The target is an amidohydrolase from Planctomycetota, possibly a single domain of it.

Target sequence: MVEANDVERRITEELAHAWMVRTFVKHSPEAEDFPELMQVVRTIFDCSRAIEAREGNPEAMVAMLKKKLSKLRRAAEQFREDAPKASTHTNFVQAVISLDACIASLGRLAEVEIANLADSMGSADATPS

Starting nanobody, numbered sequentially along the chain: QVQLQESGGGSVQAGGSLRLSCVASGSVSNIKAMDWYRQAPGKQRELVAGITSLGAPFYGDFVKGRFTISRDNAKNTVYLQMDSLKPEDTAVYYCAAAQIISDDYVEDYWGHGTQVTVSS

Predicted starting complex, target first:
Amino acid sequence: MVEANDVERRITEELAHAWMVRTFVKHSPEAEDFPELMQVVRTIFDCSRAIEAREGNPEAMVAMLKKKLSKLRRAAEQFREDAPKASTHTNFVQAVISLDACIASLGRLAEVEIANLADSMGSADATPS
Amino acid sequence: QVQLQESGGGSVQAGGSLRLSCVASGSVSNIKAMDWYRQAPGKQRELVAGITSLGAPFYGDFVKGRFTISRDNAKNTVYLQMDSLKPEDTAVYYCAAAQIISDDYVEDYWGHGTQVTVSS
Repeated sequence: MVEANDVERRITEELAHAWMVRTFVKHSPEAEDFPELMQVVRTIFDCSRAIEAREGNPEAMVAMLKKKLSKLRRAAEQFREDAPKASTHTNFVQAVISLDACIASLGRLAEVEIANLADSMGSADATPS
Repeated sequence: QVQLQESGGGSVQAGGSLRLSCVASGSVSNIKAMDWYRQAPGKQRELVAGITSLGAPFYGDFVKGRFTISRDNAKNTVYLQMDSLKPEDTAVYYCAAAQIISDDYVEDYWGHGTQVTVSS
């Protein structure tokens, strides 16, 4: 069980790290020569916006994260395949590792049960007692 | 159109501190994130730090707790506090901003940069 404000904070932090990867890729010279890299850029933008539109409503934010997670995973897989074709620079290797870590963390957060509403519909308590 | 103006650069000795500022002006609605990048001569530009509109900060790996980004939403300003500076931190530091224009489009803006020089 995770507190509602904590899960929202953690999702937002992971999305910020994913946004860092999006910004790095979008402004790279490699993206000019390899437009395939723009797929992950667009996916991070679309998914981040949808999830963060649920600010203030942790259950809706987790629900939207669950809805977008397969799309984020496919984008990370595609980026992992495209990045070494576009660049041998260590910055791209680091970007792949960073995005993979963000997506893994978001996957775990998507499985979190929120203490005040997610628990079996039988609890209205913010504490497990 | 968003205009970005950096300030606070300069010269310090190793171990010193600097605080960079970036003020966004113009049509500043819907800015998703504001970031700091740096580029040293002969090197590729690298992300230093950024902060989203929801206040979530992120840092490049080399920062290792030495730099802190913060924002003042009322002033459309982000700050980069740089402590324990090393000669390796010598670079031009650029502010960047990402503005959501529509459902499918983000516009990116860059400042002109501010020089940071750290002498040993």

All structures and outcomes here come from computational prediction and assessment of the interface, not from measurement.

The first candidate is F58Y/Y105E. The binder's Phe58, in CDR2, rests against target Ala16 and Met20, while its Tyr105, in CDR3, only grazes target Phe45. The calculation strongly favors the pair, which becomes the reference. Tyr58 keeps the old contacts and adds target Trp19, and Glu105 stays marginal. Hydrogen bonds from binder Gln44 to target His89 and from binder Asp108 to target His27 disappear. Broader aromatic packing may explain the gain, though neither substitution is tested alone.

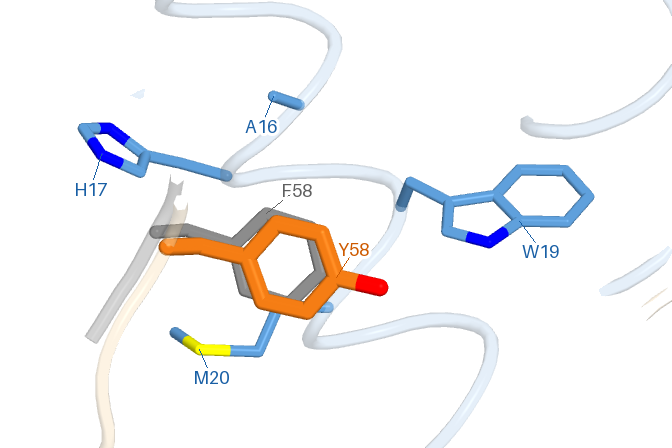
F58Y beside target Ala16, His17, Trp19 and Met20, with the old side chain gray, the new one orange and target residues blue. Here and below, any dashes link polar atoms that lie close in one sampled model; the text counts only contacts that most of the models share.

T52D/Y58F/S102A/D104G alters CDR2 and CDR3. Binder Thr52 touches target Ala16, Tyr58 covers Ala16, Trp19 and Met20, Ser102 has a backbone hydrogen bond with Arg49, and Asp104 brushes Phe45. This candidate ranks far lower, with no reliably predicted binding mode. A carboxylate beside nonpolar Ala16 is one plausible cost.

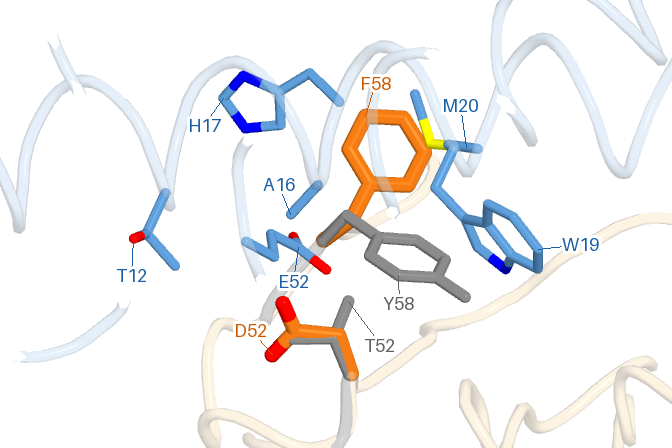
Y58F and T52D, overlaid on the reference pose, near target Ala16, Trp19, Met20 and Glu52.

In K32I/P57L/Y58F/A98Q, CDR1 residue Lys32 lies against target Trp19 and forms a salt bridge with Glu52. Binder Pro57 and Ala98 skim target His17 and Trp19 respectively, and Tyr58 again reverts. The set is heavily disfavored, and its placement is uncertain. Losing the salt bridge or reshaping CDR2 could contribute.

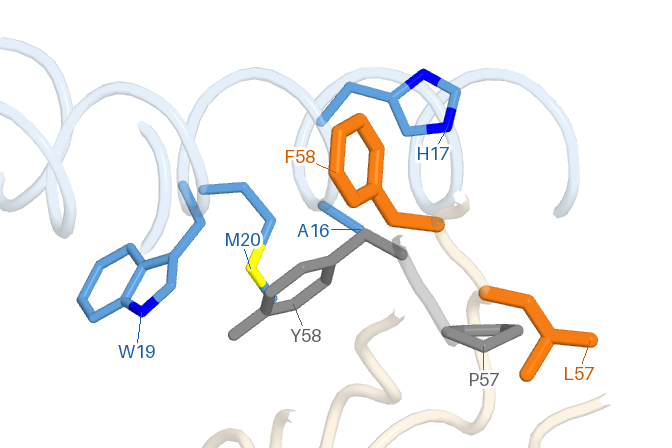
Y58F and P57L with target Ala16, His17, Trp19 and Met20.

T52G removes the binder side chain that meets target Ala16. On its own, it ranks far below the reference. The model finds no dependable pose, suggesting that this position must fill space against the helix, or that glycine makes the loop too flexible.

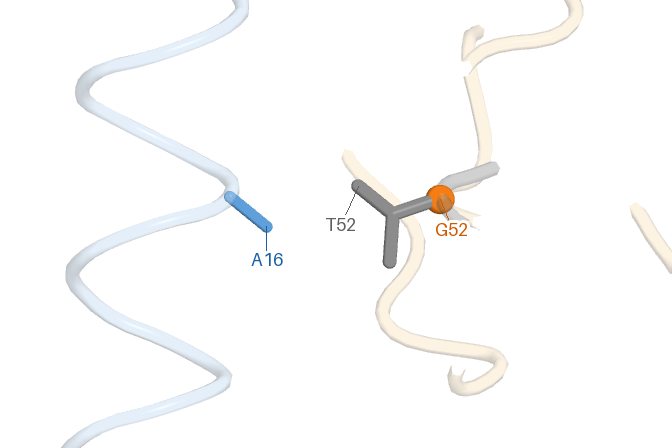
T52G, overlaid on the reference pose, opposite target Ala16.

L54R replaces a CDR2 leucine nestled against target Thr12, Glu52 and Glu55. The calculation strongly disfavors it and cannot settle on a complex. Although the glutamates might seem to invite a positive charge, the site probably suits a compact nonpolar side chain better.

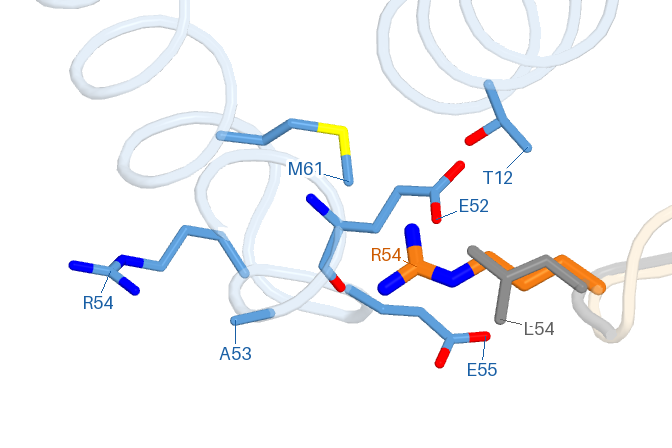
L54R, overlaid on the reference pose, among target Thr12, Glu52, Glu55 and Met61.

S102D/D103W/V106Y/D108S reworks CDR3. Binder Ser102 and Asp103 have backbone hydrogen bonds with target Arg49, to which Asp103 also forms a salt bridge. Val106 contacts Arg22, Phe45 and, through a backbone hydrogen bond, Lys26, while Asp108 pairs with Lys26 and leans on His27. The result ranks much lower and has no trustworthy pose. Removing acidic partners of a basic surface while adding large rings is a likely cause.

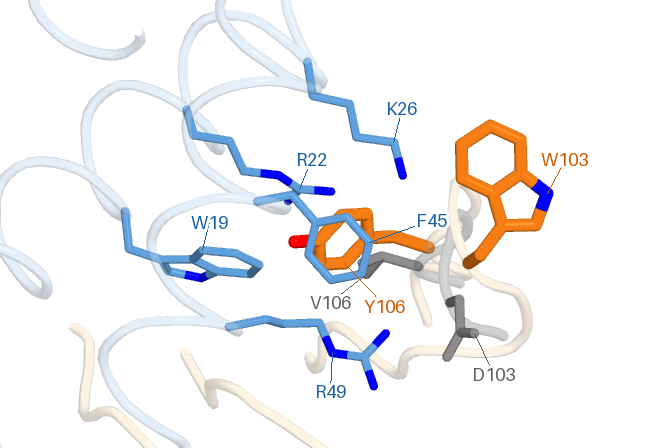
D103W and V106Y, overlaid on the reference pose, near target Trp19, Arg22, Lys26, Phe45 and Arg49.

P57S/Y58R/I100L/D104S changes the lightly engaged Pro57 and Asp104, along with Tyr58 on the target's Trp19 helix and CDR3 residue Ile100, which sits against target Phe45 and Arg49. It too is sharply disfavored. No clear arrangement emerges, perhaps because arginine is a poor replacement for a ring on a nonpolar patch.

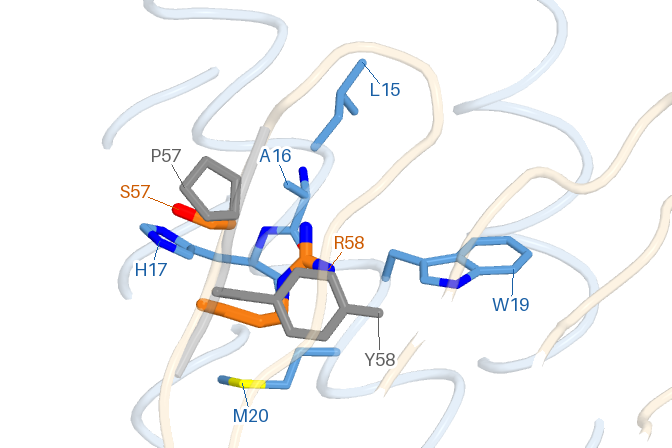
Y58R and P57S, overlaid on the reference pose, by target Ala16, His17, Trp19 and Met20.

K32Y/L54R/Y58F/E105N replaces binder Lys32 and Leu54, both in contact with target Glu52, plus Tyr58 beside Trp19 and the peripheral Glu105. The ranking falls steeply, and the binder's position is unresolved. L54R does this alone, so little can be learned about the others.

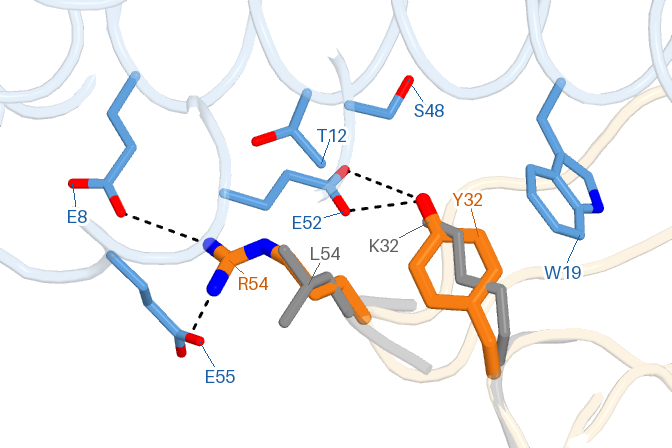
L54R and K32Y with target Thr12, Trp19, Ser48, Glu52 and Glu55.

S102Y puts a ring on the CDR3 serine that has a backbone hydrogen bond with target Arg49. This candidate ranks far lower. Tyr102 makes no lasting target contact, and Arg49 also loses its packing with binder Ile100 and its salt bridge with Asp103. The added bulk seems to disturb the surrounding loop.

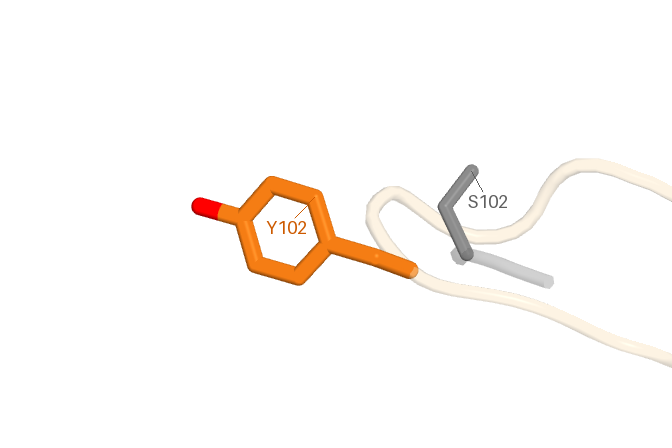
S102Y, with no target residue close enough to be drawn.

K32R keeps the charge of the binder lysine that lies on target Trp19 and pairs with Glu52. It is strongly disfavored, leaving the docking in doubt. Charge is evidently not enough, and the broad guanidinium group may fit poorly where a slender chain does.

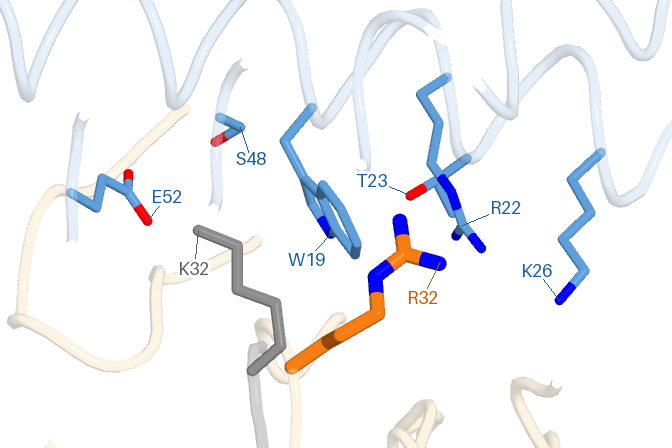
K32R, overlaid on the reference pose, near target Trp19, Ser48 and Glu52.

T52I exchanges the binder threonine on target Ala16 for a larger, nonpolar branched residue. The calculation favors it, and it joins the reference. Ile52 holds Ala16 and also reaches Trp19. Together with the glycine result, this suggests that the position rewards hydrophobic filling.

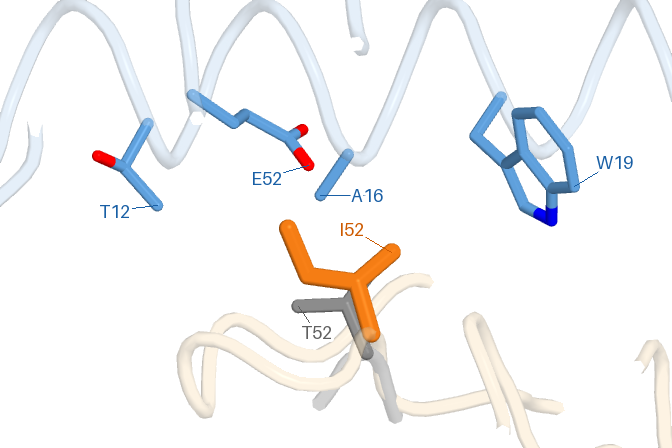
T52I with target Thr12, Ala16, Trp19 and Glu52.

A56N/D103Q changes CDR2 residue Ala56, which touches target Thr12 and Glu13, and Asp103, the salt-bridge partner of target Arg49. The pair ranks far lower, without a convincing complex. Crowding at position 56 or lost charge at 103 could each be responsible.

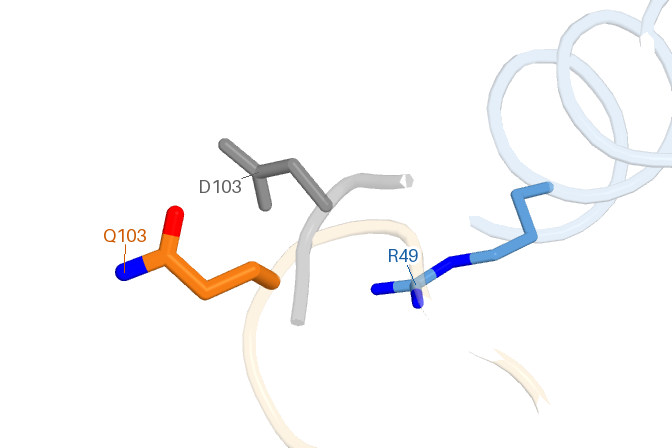
D103Q with target Arg49.

S29F/K32M/I100V/V106I spans CDR1 and CDR3. Binder Ser29 has no persistent contact, Lys32 engages target Trp19 and Glu52, Ile100 meets Phe45 and Arg49, and Val106 touches Phe45 and has a backbone hydrogen bond with Lys26. Ranking far higher, this candidate becomes the reference. Met32 gives up the salt bridge but lies against Trp19, Ser48 and Arg49. Val100 keeps its predecessor's partners, Ile106 packs between Trp19 and Phe45 without the Lys26 bond, and Phe29 remains unengaged. Elsewhere, binder Tyr37 gains a hydrogen bond to the Thr23 backbone and contact with His27, and Ile52 reaches Leu15. Better nonpolar enclosure of Trp19 is a plausible explanation, but no single substitution can be credited.

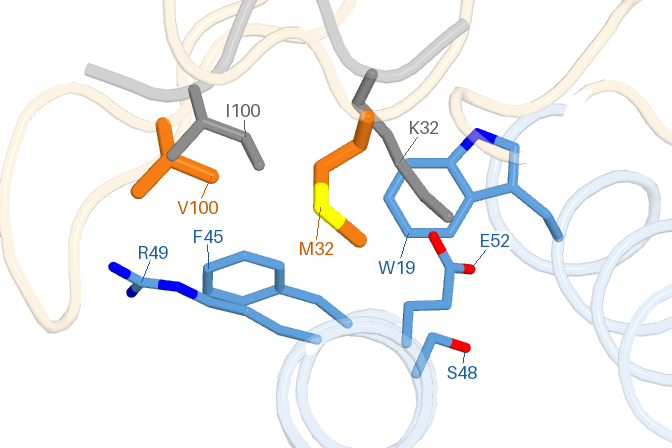
K32M and I100V among target Trp19, Phe45, Ser48, Arg49 and Glu52.

M32Y/I52T/A56V/Y58F alters binder Met32, Ile52 and Tyr58, which all touch target Trp19, and Ala56 beside Thr12. The calculation heavily disfavors it and gives no secure pose. Disturbing so much of the packing around the tryptophan is the likely problem.

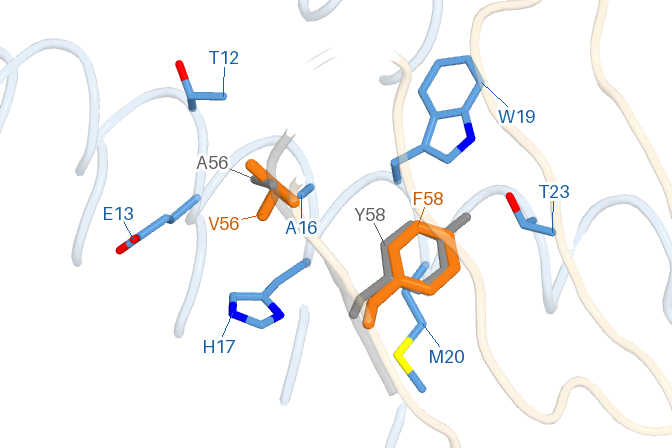
Y58F and A56V with target Thr12, Glu13, Ala16, Trp19 and Met20.

M32F/L54R changes the binder methionine against target Trp19, Ser48 and Arg49, and the leucine against Thr12, Glu52 and Glu55. It falls far below the reference, with an uncertain placement. Arg54 may again be sufficient cause, so phenylalanine cannot be judged separately.

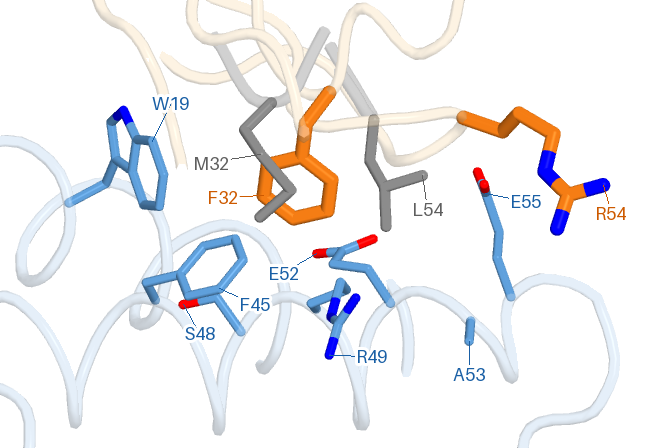
M32F and L54R near target Trp19, Ser48, Arg49, Glu52 and Glu55.

Y59L replaces a CDR2 tyrosine in glancing contact with target Met20. The ranking is essentially unchanged, and the reference stays. Leu59 is just as marginal, which probably explains the tolerance, although binder Ile52 loses contact with target Leu15.

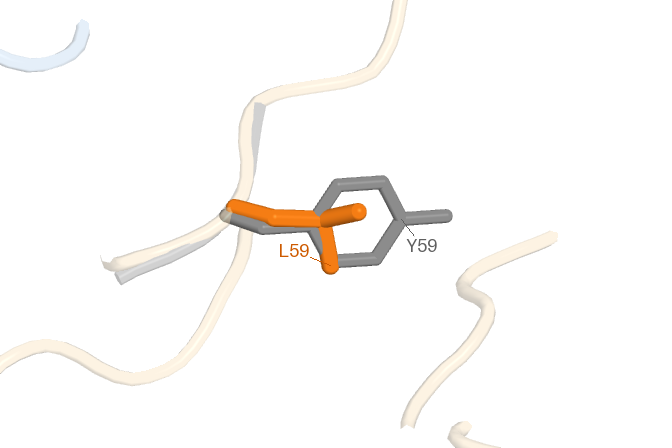
Y59L, with no target residue near enough to appear.

M32Y/L54H introduces rings in place of binder Met32, beside target Trp19, Ser48 and Arg49, and Leu54, beside Thr12, Glu52 and Glu55. The pair is strongly disfavored, and no reliable complex is predicted. Either rigid ring may fit badly where an aliphatic chain is accommodated.

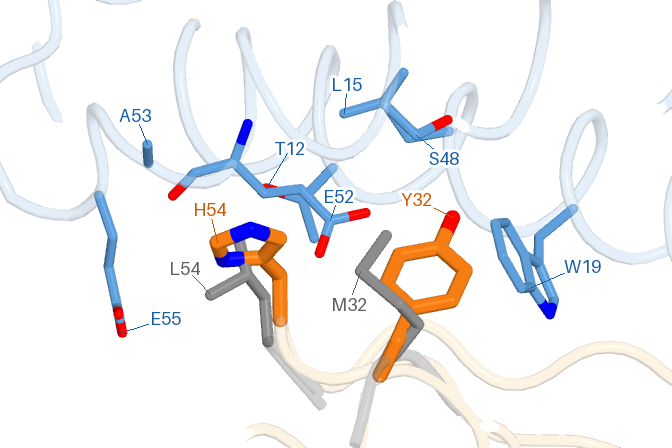
M32Y and L54H, overlaid on the reference pose, near target Thr12, Trp19, Ser48, Glu52 and Glu55.

The best design overall carries S29F/K32M/T52I/F58Y/I100V/Y105E/V106I. It ranks far above the start and has a confidently predicted interface.

Final sequence: QVQLQESGGGSVQAGGSLRLSCVASGSVFNIMAMDWYRQAPGKQRELVAGIISLGAPYYGDFVKGRFTISRDNAKNTVYLQMDSLKPEDTAVYYCAAAQVISDDEIEDYWGHGTQVTVSS

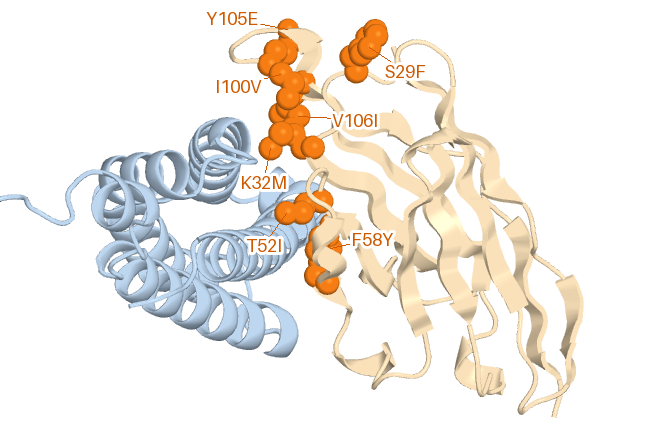
The final complex, with the target pale blue, the binder pale orange and side chains that differ from the start as orange spheres.

The predictions favor a binder that surrounds target Trp19 and the neighboring helical surface with largely nonpolar side chains. That means slender Met32, Ala33, branched Ile52 toward Ala16, Tyr58 across Ala16 and Met20, and Val100 and Ile106 against Phe45. Leu54 and small Ala56 cover Thr12, while framework Tyr37, Leu47 and Trp110 extend the contact along Met20, Thr23 and His27. Polar contacts complete the modelled site: binder Asp108 pairs with target Arg22 and Lys26, Asp103 and Asp104 have backbone hydrogen bonds with Arg49 and Arg42, and Ser53 hydrogen-bonds to Glu52.

The clearest things to avoid are arginine at binder positions 32 or 54, glycine at 52 and tyrosine at 102, each strongly disfavored alone. Rings at 32, larger residues at 56 and removal of the CDR3 aspartates also appear in much lower-ranked candidates, but only in combination, so those warnings are less certain.